Scientist: What surface of the target does this binder cover?

Colleague: It covers a patch of an IS110 family transposase from Alphaproteobacteria, where strands and their connecting loops lie beside a helix. The structures and binding effects here may be plausible, but all are computed rather than measured.

Scientist: The target sequence is: MMAEPAEIQSVLGLDVSRNTVTLCDGRTRHTVTIANDADALRTALLPYQGTATLAVCEATGGHEDTLLGVLLELAIPAHRADPAKVKAYIKSFGKRAKNDPIDARWLSRYGRDRAATLPRWQPVDLTSRSSSCSSPAVSTSSPCGCRSRTA

The starting minibinder, 92 residues long, is: DKKELKIAKKFAKKINLDDPKKYEKDLEKLFEEAKKDDEKRKEKLSQLLWAIHMFAIFFIQVKNRGGKSEEFKRLIEISQRLAKKVLKALYN

The predicted pose of the binder on its target:
Amino acid sequence: MMAEPAEIQSVLGLDVSRNTVTLCDGRTRHTVTIANDADALRTALLPYQGTATLAVCEATGGHEDTLLGVLLELAIPAHRADPAKVKAYIKSFGKRAKNDPIDARWLSRYGRDRAATLPRWQPVDLTSRSSSCSSPAVSTSSPCGCRSRTA
Amino acid sequence: DKKELKIAKKFAKKINLDDPKKYEKDLEKLFEEAKKDDEKRKEKLSQLLWAIHMFAIFFIQVKNRGGKSEEFKRLIEISQRLAKKVLKALYN
């Protein structure tokens, strides 16, 4: 029987690096550091499936891709935060926090305070675009240079 | 790091990590002990959840090296089930 996810009850902060992901559960503030590997991430995140949980990570130039793929697989909604906005949020707490790096705990707080309004990350639908950049007659509004040479 | 290592050592002394039936029994015992401590319930449940995550990651690493893969599959499944049970109690 499927539970209806009505609204977000909890936020996970997920601090992504090249080799690790640190998970902070925002309701318990419990943290754990996990290898940045699909099997390890899946095992750590599976218990949150169906718990009305929002996962928040920061954009890291691609290191978050494995995590986002696992979250999608598990149907856990995600927000990929702009680091500049998260840093501004942290600085708004003043003296104690102004030089704090973004971490999983701050990401969980960032999402908790904004859970209702944060846009949910969606993958680009690559199936419809599987050959589009290589051969689109495409997209009728494409820029001139892009359209003509990709076959 | 130092705090997390101390927590892991604490739980490793109380939990059999080799036998799935014993592992589950030890986790259930710790879960019930944490629930009945009204003052430290959330702290103990959070520490237990963290330990279960760390053990599951360890079981995955060992399973991926081969060997007793069926036993470690059961240990991983128990970990996932008990983590969800603990999480539900934390979210009450």

How do they meet?

Colleague: The binder's third helix lays Trp50, Met54 and Ile57 along the target strand from His30 to Ile34. Its fourth helix covers target Pro47, Tyr48 and nearby loops. Each candidate is compared with the parent, meaning the best design so far.

Scientist: Take binder leucine 49 to glutamine, in the third helix. The leucine only grazes target Asp25 and Tyr48. What happens?

Colleague: Predicted binding is weaker, so the leucine stays. The candidate cannot be placed reliably on the target, leaving no new contacts to interpret. Possibly the hydrophobic leucine supports the binder's own fold.

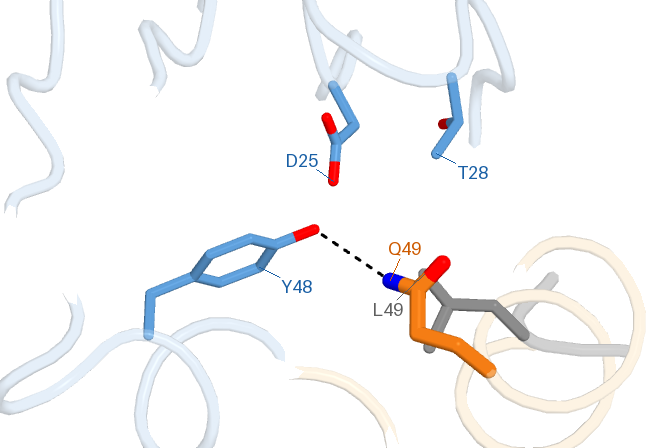
Binder leucine 49 (gray) to glutamine (orange) is shown with target Asp25, Thr28 and Tyr48 (blue). In every panel, a dashed line is a polar contact in that particular model; the text counts only contacts that most of the models share.

Scientist: In the fourth helix, binder Ala83 rests on target Pro47. What about alanine 83 to glycine?

Colleague: That gives a predicted loss, and the parent stands. The bound arrangement is uncertain here too. Glycine removes the methyl group facing the proline and tends to loosen helices, and either effect could contribute.

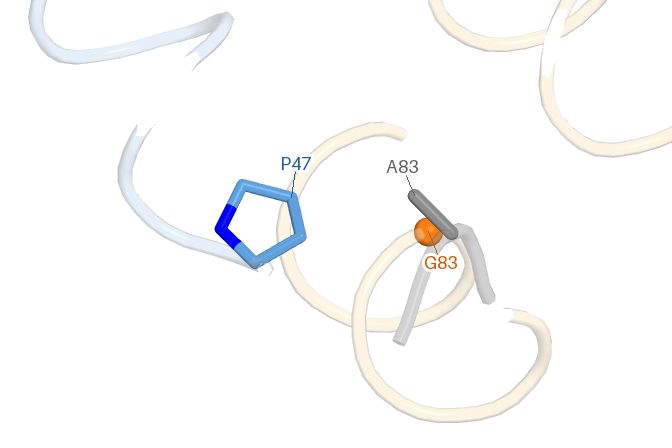
Binder alanine 83 to glycine is shown with target Pro47.

Scientist: Binder Ile60, in the third helix, touches target Thr43. How does isoleucine 60 to histidine fare?

Colleague: Predicted binding is much stronger, and this candidate becomes the parent. The histidine lies against target Asp39 and Ala40 and hydrogen-bonds to the Ala40 backbone. Elsewhere, binder Ile57 gains contact with target Val32, while binder Tyr91 trades its hydrogen bond to target Ser10 for bonds to Thr53 and the Thr51 backbone. A flat ring probably covers this end of the target helix better than a branched chain does.

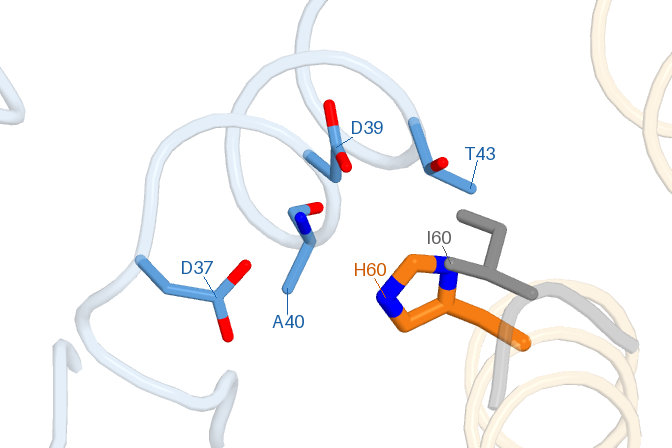
Binder isoleucine 60 to histidine appears beside target Asp39, Ala40 and Thr43.

Scientist: What about leucine 87 to isoleucine, in the binder's fourth helix? The leucine sits against target Pro47 and Tyr48.

Colleague: Predicted affinity is higher, so Ile87 is carried forward with His60. It keeps both contacts and adds target Thr51, although binder Ile57 loses touch with target Ile34. Branching nearer the backbone seems to fit the same hydrophobic bulk better into this spot.

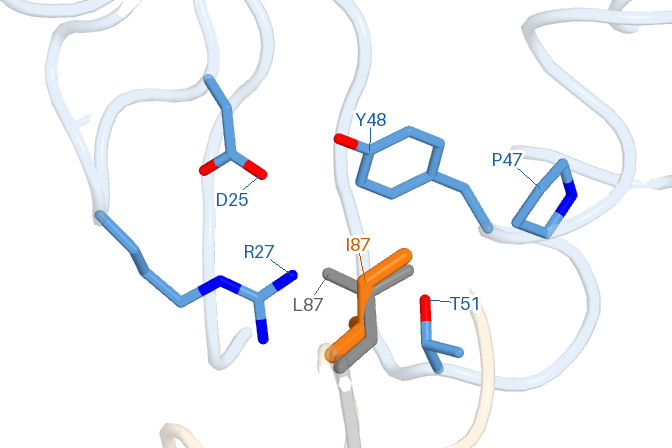
Binder leucine 87 to isoleucine is shown with target Pro47, Tyr48 and Thr51.

Scientist: Binder His53, in the third helix, both touches and hydrogen-bonds to target Tyr48. What does histidine 53 to phenylalanine do?

Colleague: Predicted binding is about the same, and the parent keeps histidine. Phenylalanine contacts target Val32 and Tyr48 but cannot make the hydrogen bond, and binder Glu4 loses its bonds to target Thr31. Added nonpolar contact may offset the polar losses.

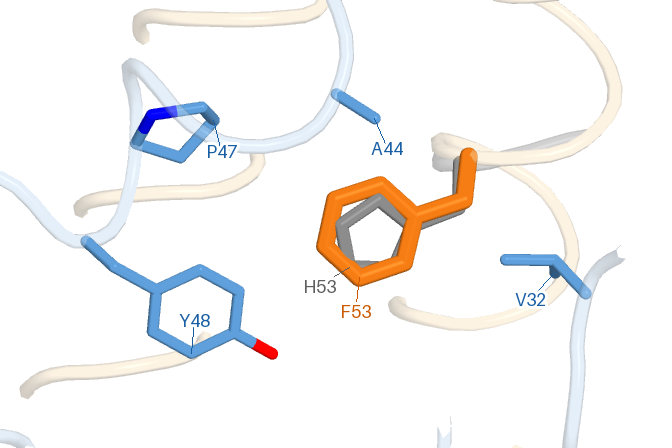
Binder histidine 53 to phenylalanine appears with target Val32 and Tyr48.

Scientist: In the same helix, binder Gln47 just brushes target His30. And glutamine 47 to glutamate?

Colleague: There is essentially no predicted change, so the mutation is left behind. Glutamate also only skims His30, and binder Glu4 loses a hydrogen bond to target Thr31. The position seems too peripheral for the charge to matter.

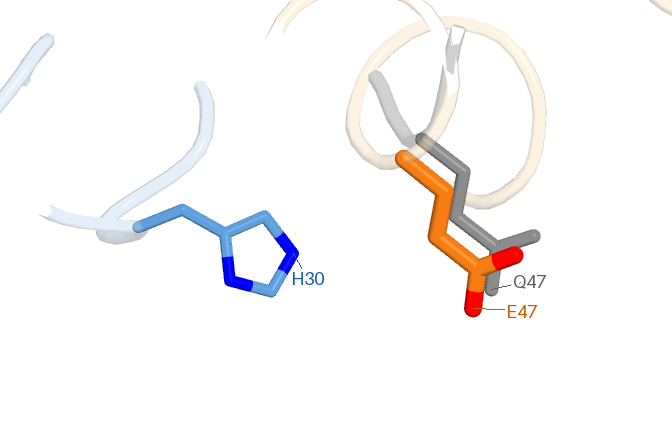
Binder glutamine 47 to glutamate is shown beside target His30.

Scientist: Binder Glu4, in the first helix, lies against target Thr31 and hydrogen-bonds to its side chain and backbone. What comes of glutamate 4 to aspartate?

Colleague: Predicted affinity holds roughly level, and Glu4 stays. The shorter aspartate bonds to target His30 instead. Binder His53 gains contact with target Val32 and binder Tyr91 bonds to target Asp25, but binder Lys42 comes near the similarly positive target Arg27. These shifts may cancel out.

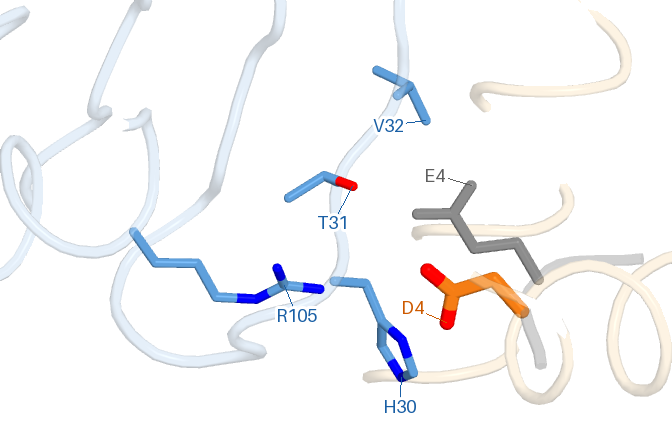
Binder glutamate 4 to aspartate appears with target His30, Thr31 and Arg105.

Scientist: Near the end of the fourth helix, binder Tyr91 rests on target Gln9 and Arg27 in the current parent. What about tyrosine 91 to glutamine?

Colleague: It brings a predicted gain, and Gln91 joins His60 and Ile87 in the parent. Glutamine nestles against target Gln9, Ser10 and Ala52, with hydrogen bonds to Ser10, Thr53 and the Ala52 backbone, while binder Glu4 loses a bond to target Thr31. A slender amide that both donates and accepts hydrogen bonds probably suits this polar site better than a bulky ring.

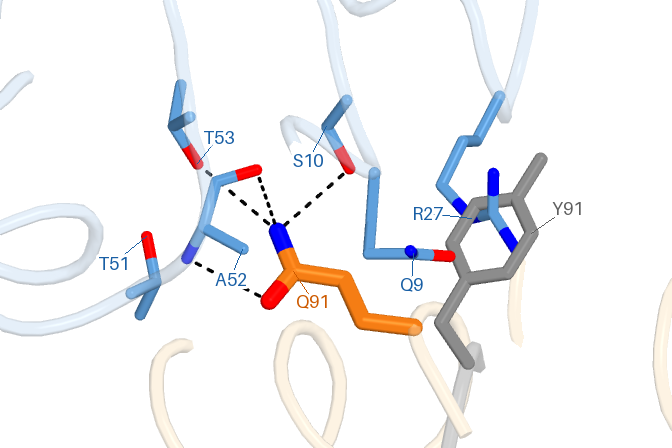
Binder tyrosine 91 to glutamine is shown with target Gln9, Ser10, Arg27, Ala52 and Thr53.

Scientist: Binder Ser69, also in the fourth helix, has no lasting contact with the target. Does serine 69 to valine change anything?

Colleague: Predicted binding hardly moves, so serine remains. Valine finds no consistent partner either, presumably because the position lies away from the interface.

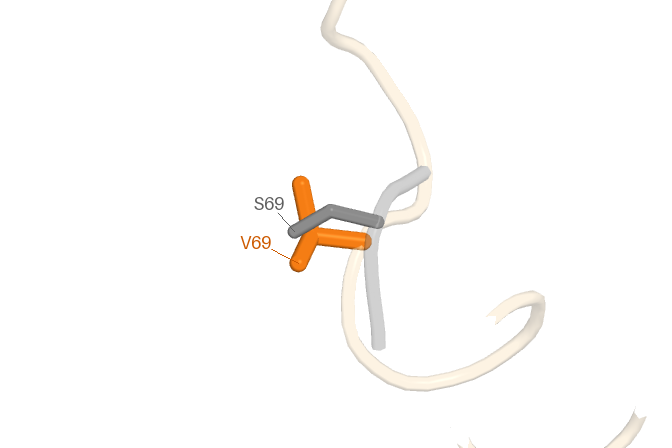
Binder serine 69 to valine is shown with no target residue near enough to draw.

Scientist: And isoleucine 15 to valine? That isoleucine sits in a binder loop, without a regular target partner.

Colleague: Predicted affinity is similar, and the parent is unchanged. Valine likewise makes no persistent target contact, and the loop apparently tolerates the smaller side chain.

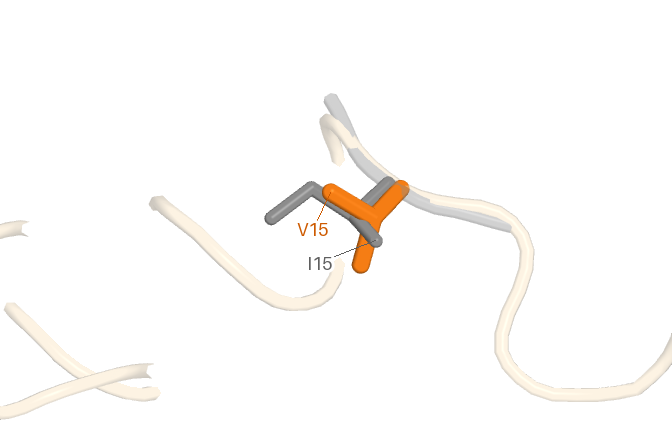
Binder isoleucine 15 to valine appears with no target residue close enough to show.

Scientist: Binder Ser46, in the third helix, sits against target Thr28. How does serine 46 to arginine do?

Colleague: The predicted loss is large, so Ser46 stays. Arginine touches target Arg27 and Thr28 and hydrogen-bonds to the Arg27 backbone, so the contacts alone don't explain the result. Its bulk may crowd a close approach to this loop, and its charge may be unwelcome beside another arginine.

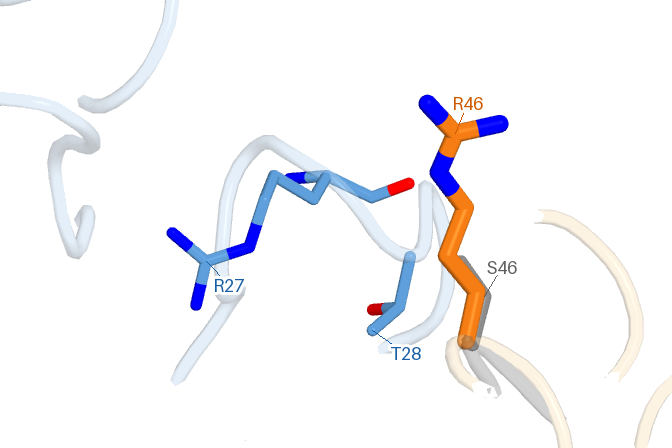
Binder serine 46 to arginine is shown with target Arg27 and Thr28.

Scientist: Binder Ile87 touches target Pro47, Tyr48 and Thr51. With Gln91 now present, what does isoleucine 87 to leucine, the starting residue, do?

Colleague: Predicted binding is much weaker, and isoleucine is retained. Leucine keeps Pro47 and Tyr48, and its backbone bonds to target Arg27, but it misses Thr51. Binder Lys88 also leaves Thr51, and hydrogen bonds vanish between binder His53 and target Tyr48 and between binder Gln91 and the target Ala52 backbone. This suggests that isoleucine also helps seat its neighbours.

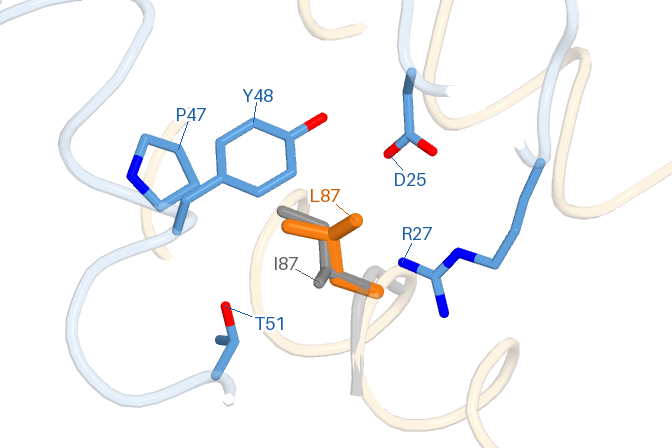
Binder isoleucine 87 to leucine appears with target Arg27, Pro47, Tyr48 and Thr51.

Scientist: Binder His60 now covers target Asp39, Ala40 and Thr43, hydrogen-bonding to Thr43. What about histidine 60 to phenylalanine?

Colleague: Predicted affinity is about equal, so histidine stays. Phenylalanine covers the same residues without the hydrogen bond, and binder His53 picks up target Val32. The ring's packing therefore seems more important than its polar atoms.

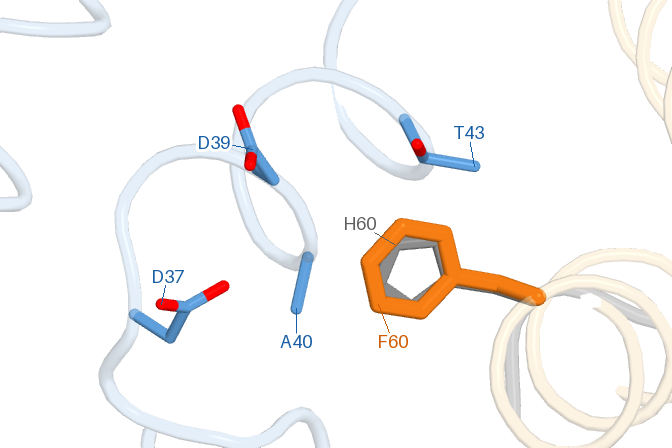
Binder histidine 60 to phenylalanine is shown with target Asp39, Ala40 and Thr43.

Scientist: Binder Gln91 touches target Gln9 and bonds to Ser10, Thr53 and the Ala52 backbone. What follows from glutamine 91 to valine?

Colleague: A predicted loss follows, and the parent stands. Of those partners, valine keeps only Gln9. Binder His60 gains a bond to the target Ala40 backbone, binder Lys88 loses target Thr51, and the backbone bond to target Arg27 passes from binder Leu90 to Ile87. The likely cost is that valine's side chain cannot hydrogen-bond.

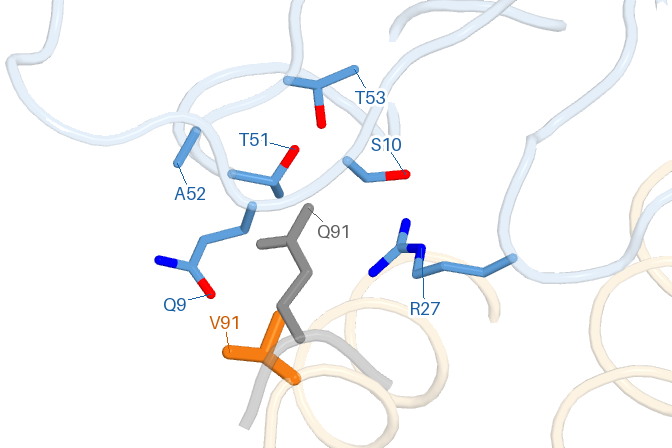
Binder glutamine 91 to valine appears with target Gln9, Ser10, Ala52 and Thr53.

Scientist: Back at binder His60, which lies over target Asp39, Ala40 and Thr43, how does histidine 60 to tryptophan fare?

Colleague: There is no clear predicted gain or loss, and His60 remains. Tryptophan keeps those contacts, extends to target Ala35 and hydrogen-bonds to Asp39 instead of Thr43. A smaller ring apparently already captures what this patch offers.

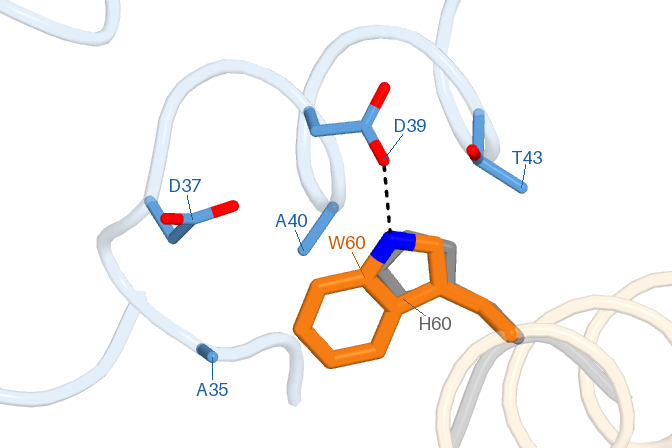
Binder histidine 60 to tryptophan is shown with target Ala35, Asp39, Ala40 and Thr43.

Scientist: What about serine 46 to isoleucine, where the binder's serine meets target Thr28?

Colleague: Predicted affinity is far lower, so serine is kept. Isoleucine still touches Thr28, and the contacts offer no obvious cause. Since both a charged and a nonpolar replacement fare badly, size is a likelier shared explanation than charge, though the serine hydroxyl could also matter.

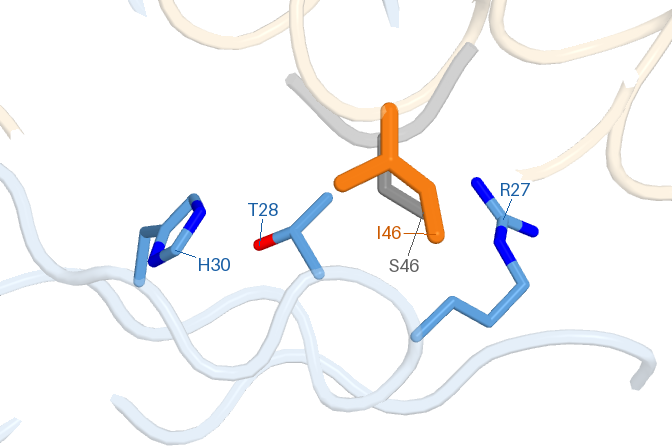
Binder serine 46 to isoleucine appears beside target Arg27, Thr28 and His30.

Scientist: And glutamine 91 to threonine? The binder's glutamine reaches target Gln9, Ser10, Ala52 and Thr53.

Colleague: Predicted binding is weaker, and glutamine stays. Threonine touches Gln9 and bonds to target Arg27, but loses glutamine's hydrogen bonds. The backbone bond to Arg27 again moves from binder Leu90 to Ile87. Binder His53 and Ile57 gain target Val32 and Ile34 respectively, while binder His60 loses its packing against target Thr43. Polarity alone seems insufficient without glutamine's reach.

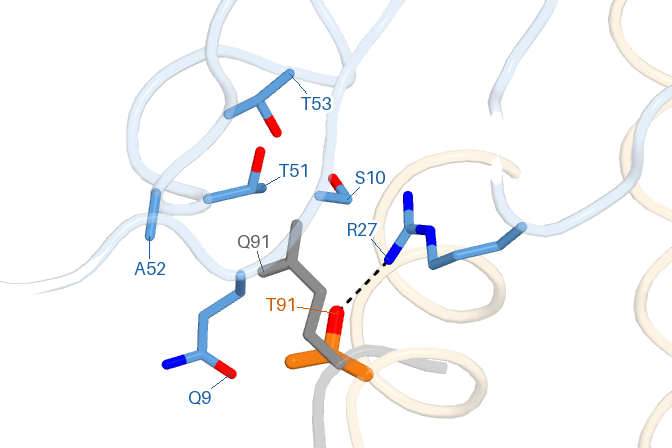
Binder glutamine 91 to threonine is shown with target Gln9, Ser10, Arg27, Ala52 and Thr53.

Scientist: Binder Ile87 spans target Pro47, Tyr48 and Thr51. What does isoleucine 87 to threonine do?

Colleague: It causes a large predicted loss, so the parent keeps isoleucine. Threonine holds Tyr48 and Thr51 but loses Pro47. It branches as isoleucine does, yet is probably too small and polar to cover the proline ring.

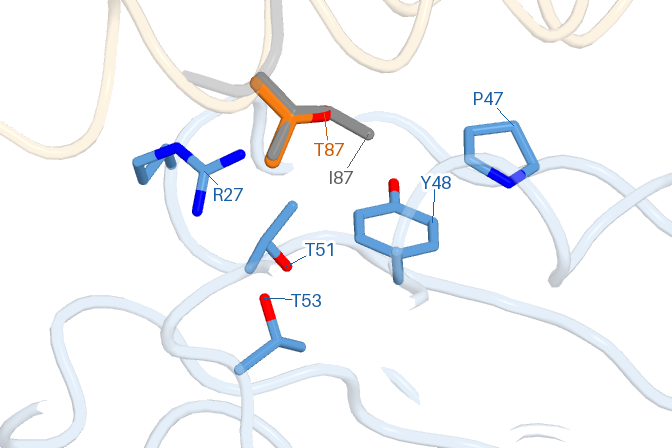
Binder isoleucine 87 to threonine appears with target Pro47, Tyr48 and Thr51.

Scientist: Which design comes out best overall?

Colleague: The one combining isoleucine 60 to histidine, leucine 87 to isoleucine and tyrosine 91 to glutamine. Its predicted binding is much stronger than the starting design's, and its interface is modelled with confidence.

Its sequence is: DKKELKIAKKFAKKINLDDPKKYEKDLEKLFEEAKKDDEKRKEKLSQLLWAIHMFAIFFHQVKNRGGKSEEFKRLIEISQRLAKKVIKALQN

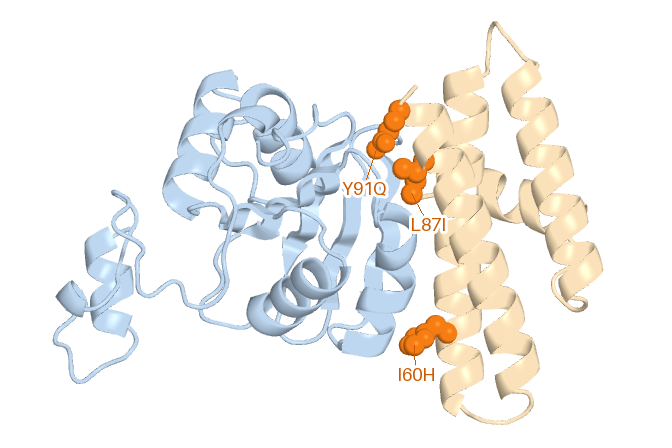
The whole final complex shows the target in pale blue and the binder in pale orange, with side chains that differ from the start as orange spheres.

Scientist: So what does this target want from a binder?

Colleague: The predictions favor an aromatic ring at binder position 60, over target Asp39, Ala40 and Thr43, with histidine, phenylalanine and tryptophan about equal. At binder position 87 they favor isoleucine, which spans target Pro47, Tyr48 and Thr51, whereas leucine and threonine each miss an end. At binder position 91 they favor glutamine, whose amide reaches target Ser10, Thr53 and the Ala52 backbone.

Around these, binder Trp50, Met54 and Ile57 cover the target strand, and binder Gln80 and Lys84 flank target Pro47, though no mutation tests their importance. Binder Glu4 forms a salt bridge with target Arg105 in the final model, but the mutations at binder positions 4, 15, 47, 53 and 69 make little predicted difference.

The predictions argue against bulk in place of binder Ser46, glutamine in place of Leu49, glycine in place of Ala83, and short branched side chains at position 91. On this surface, they favor a side chain with suitable shape and reach over one that simply touches more of the target.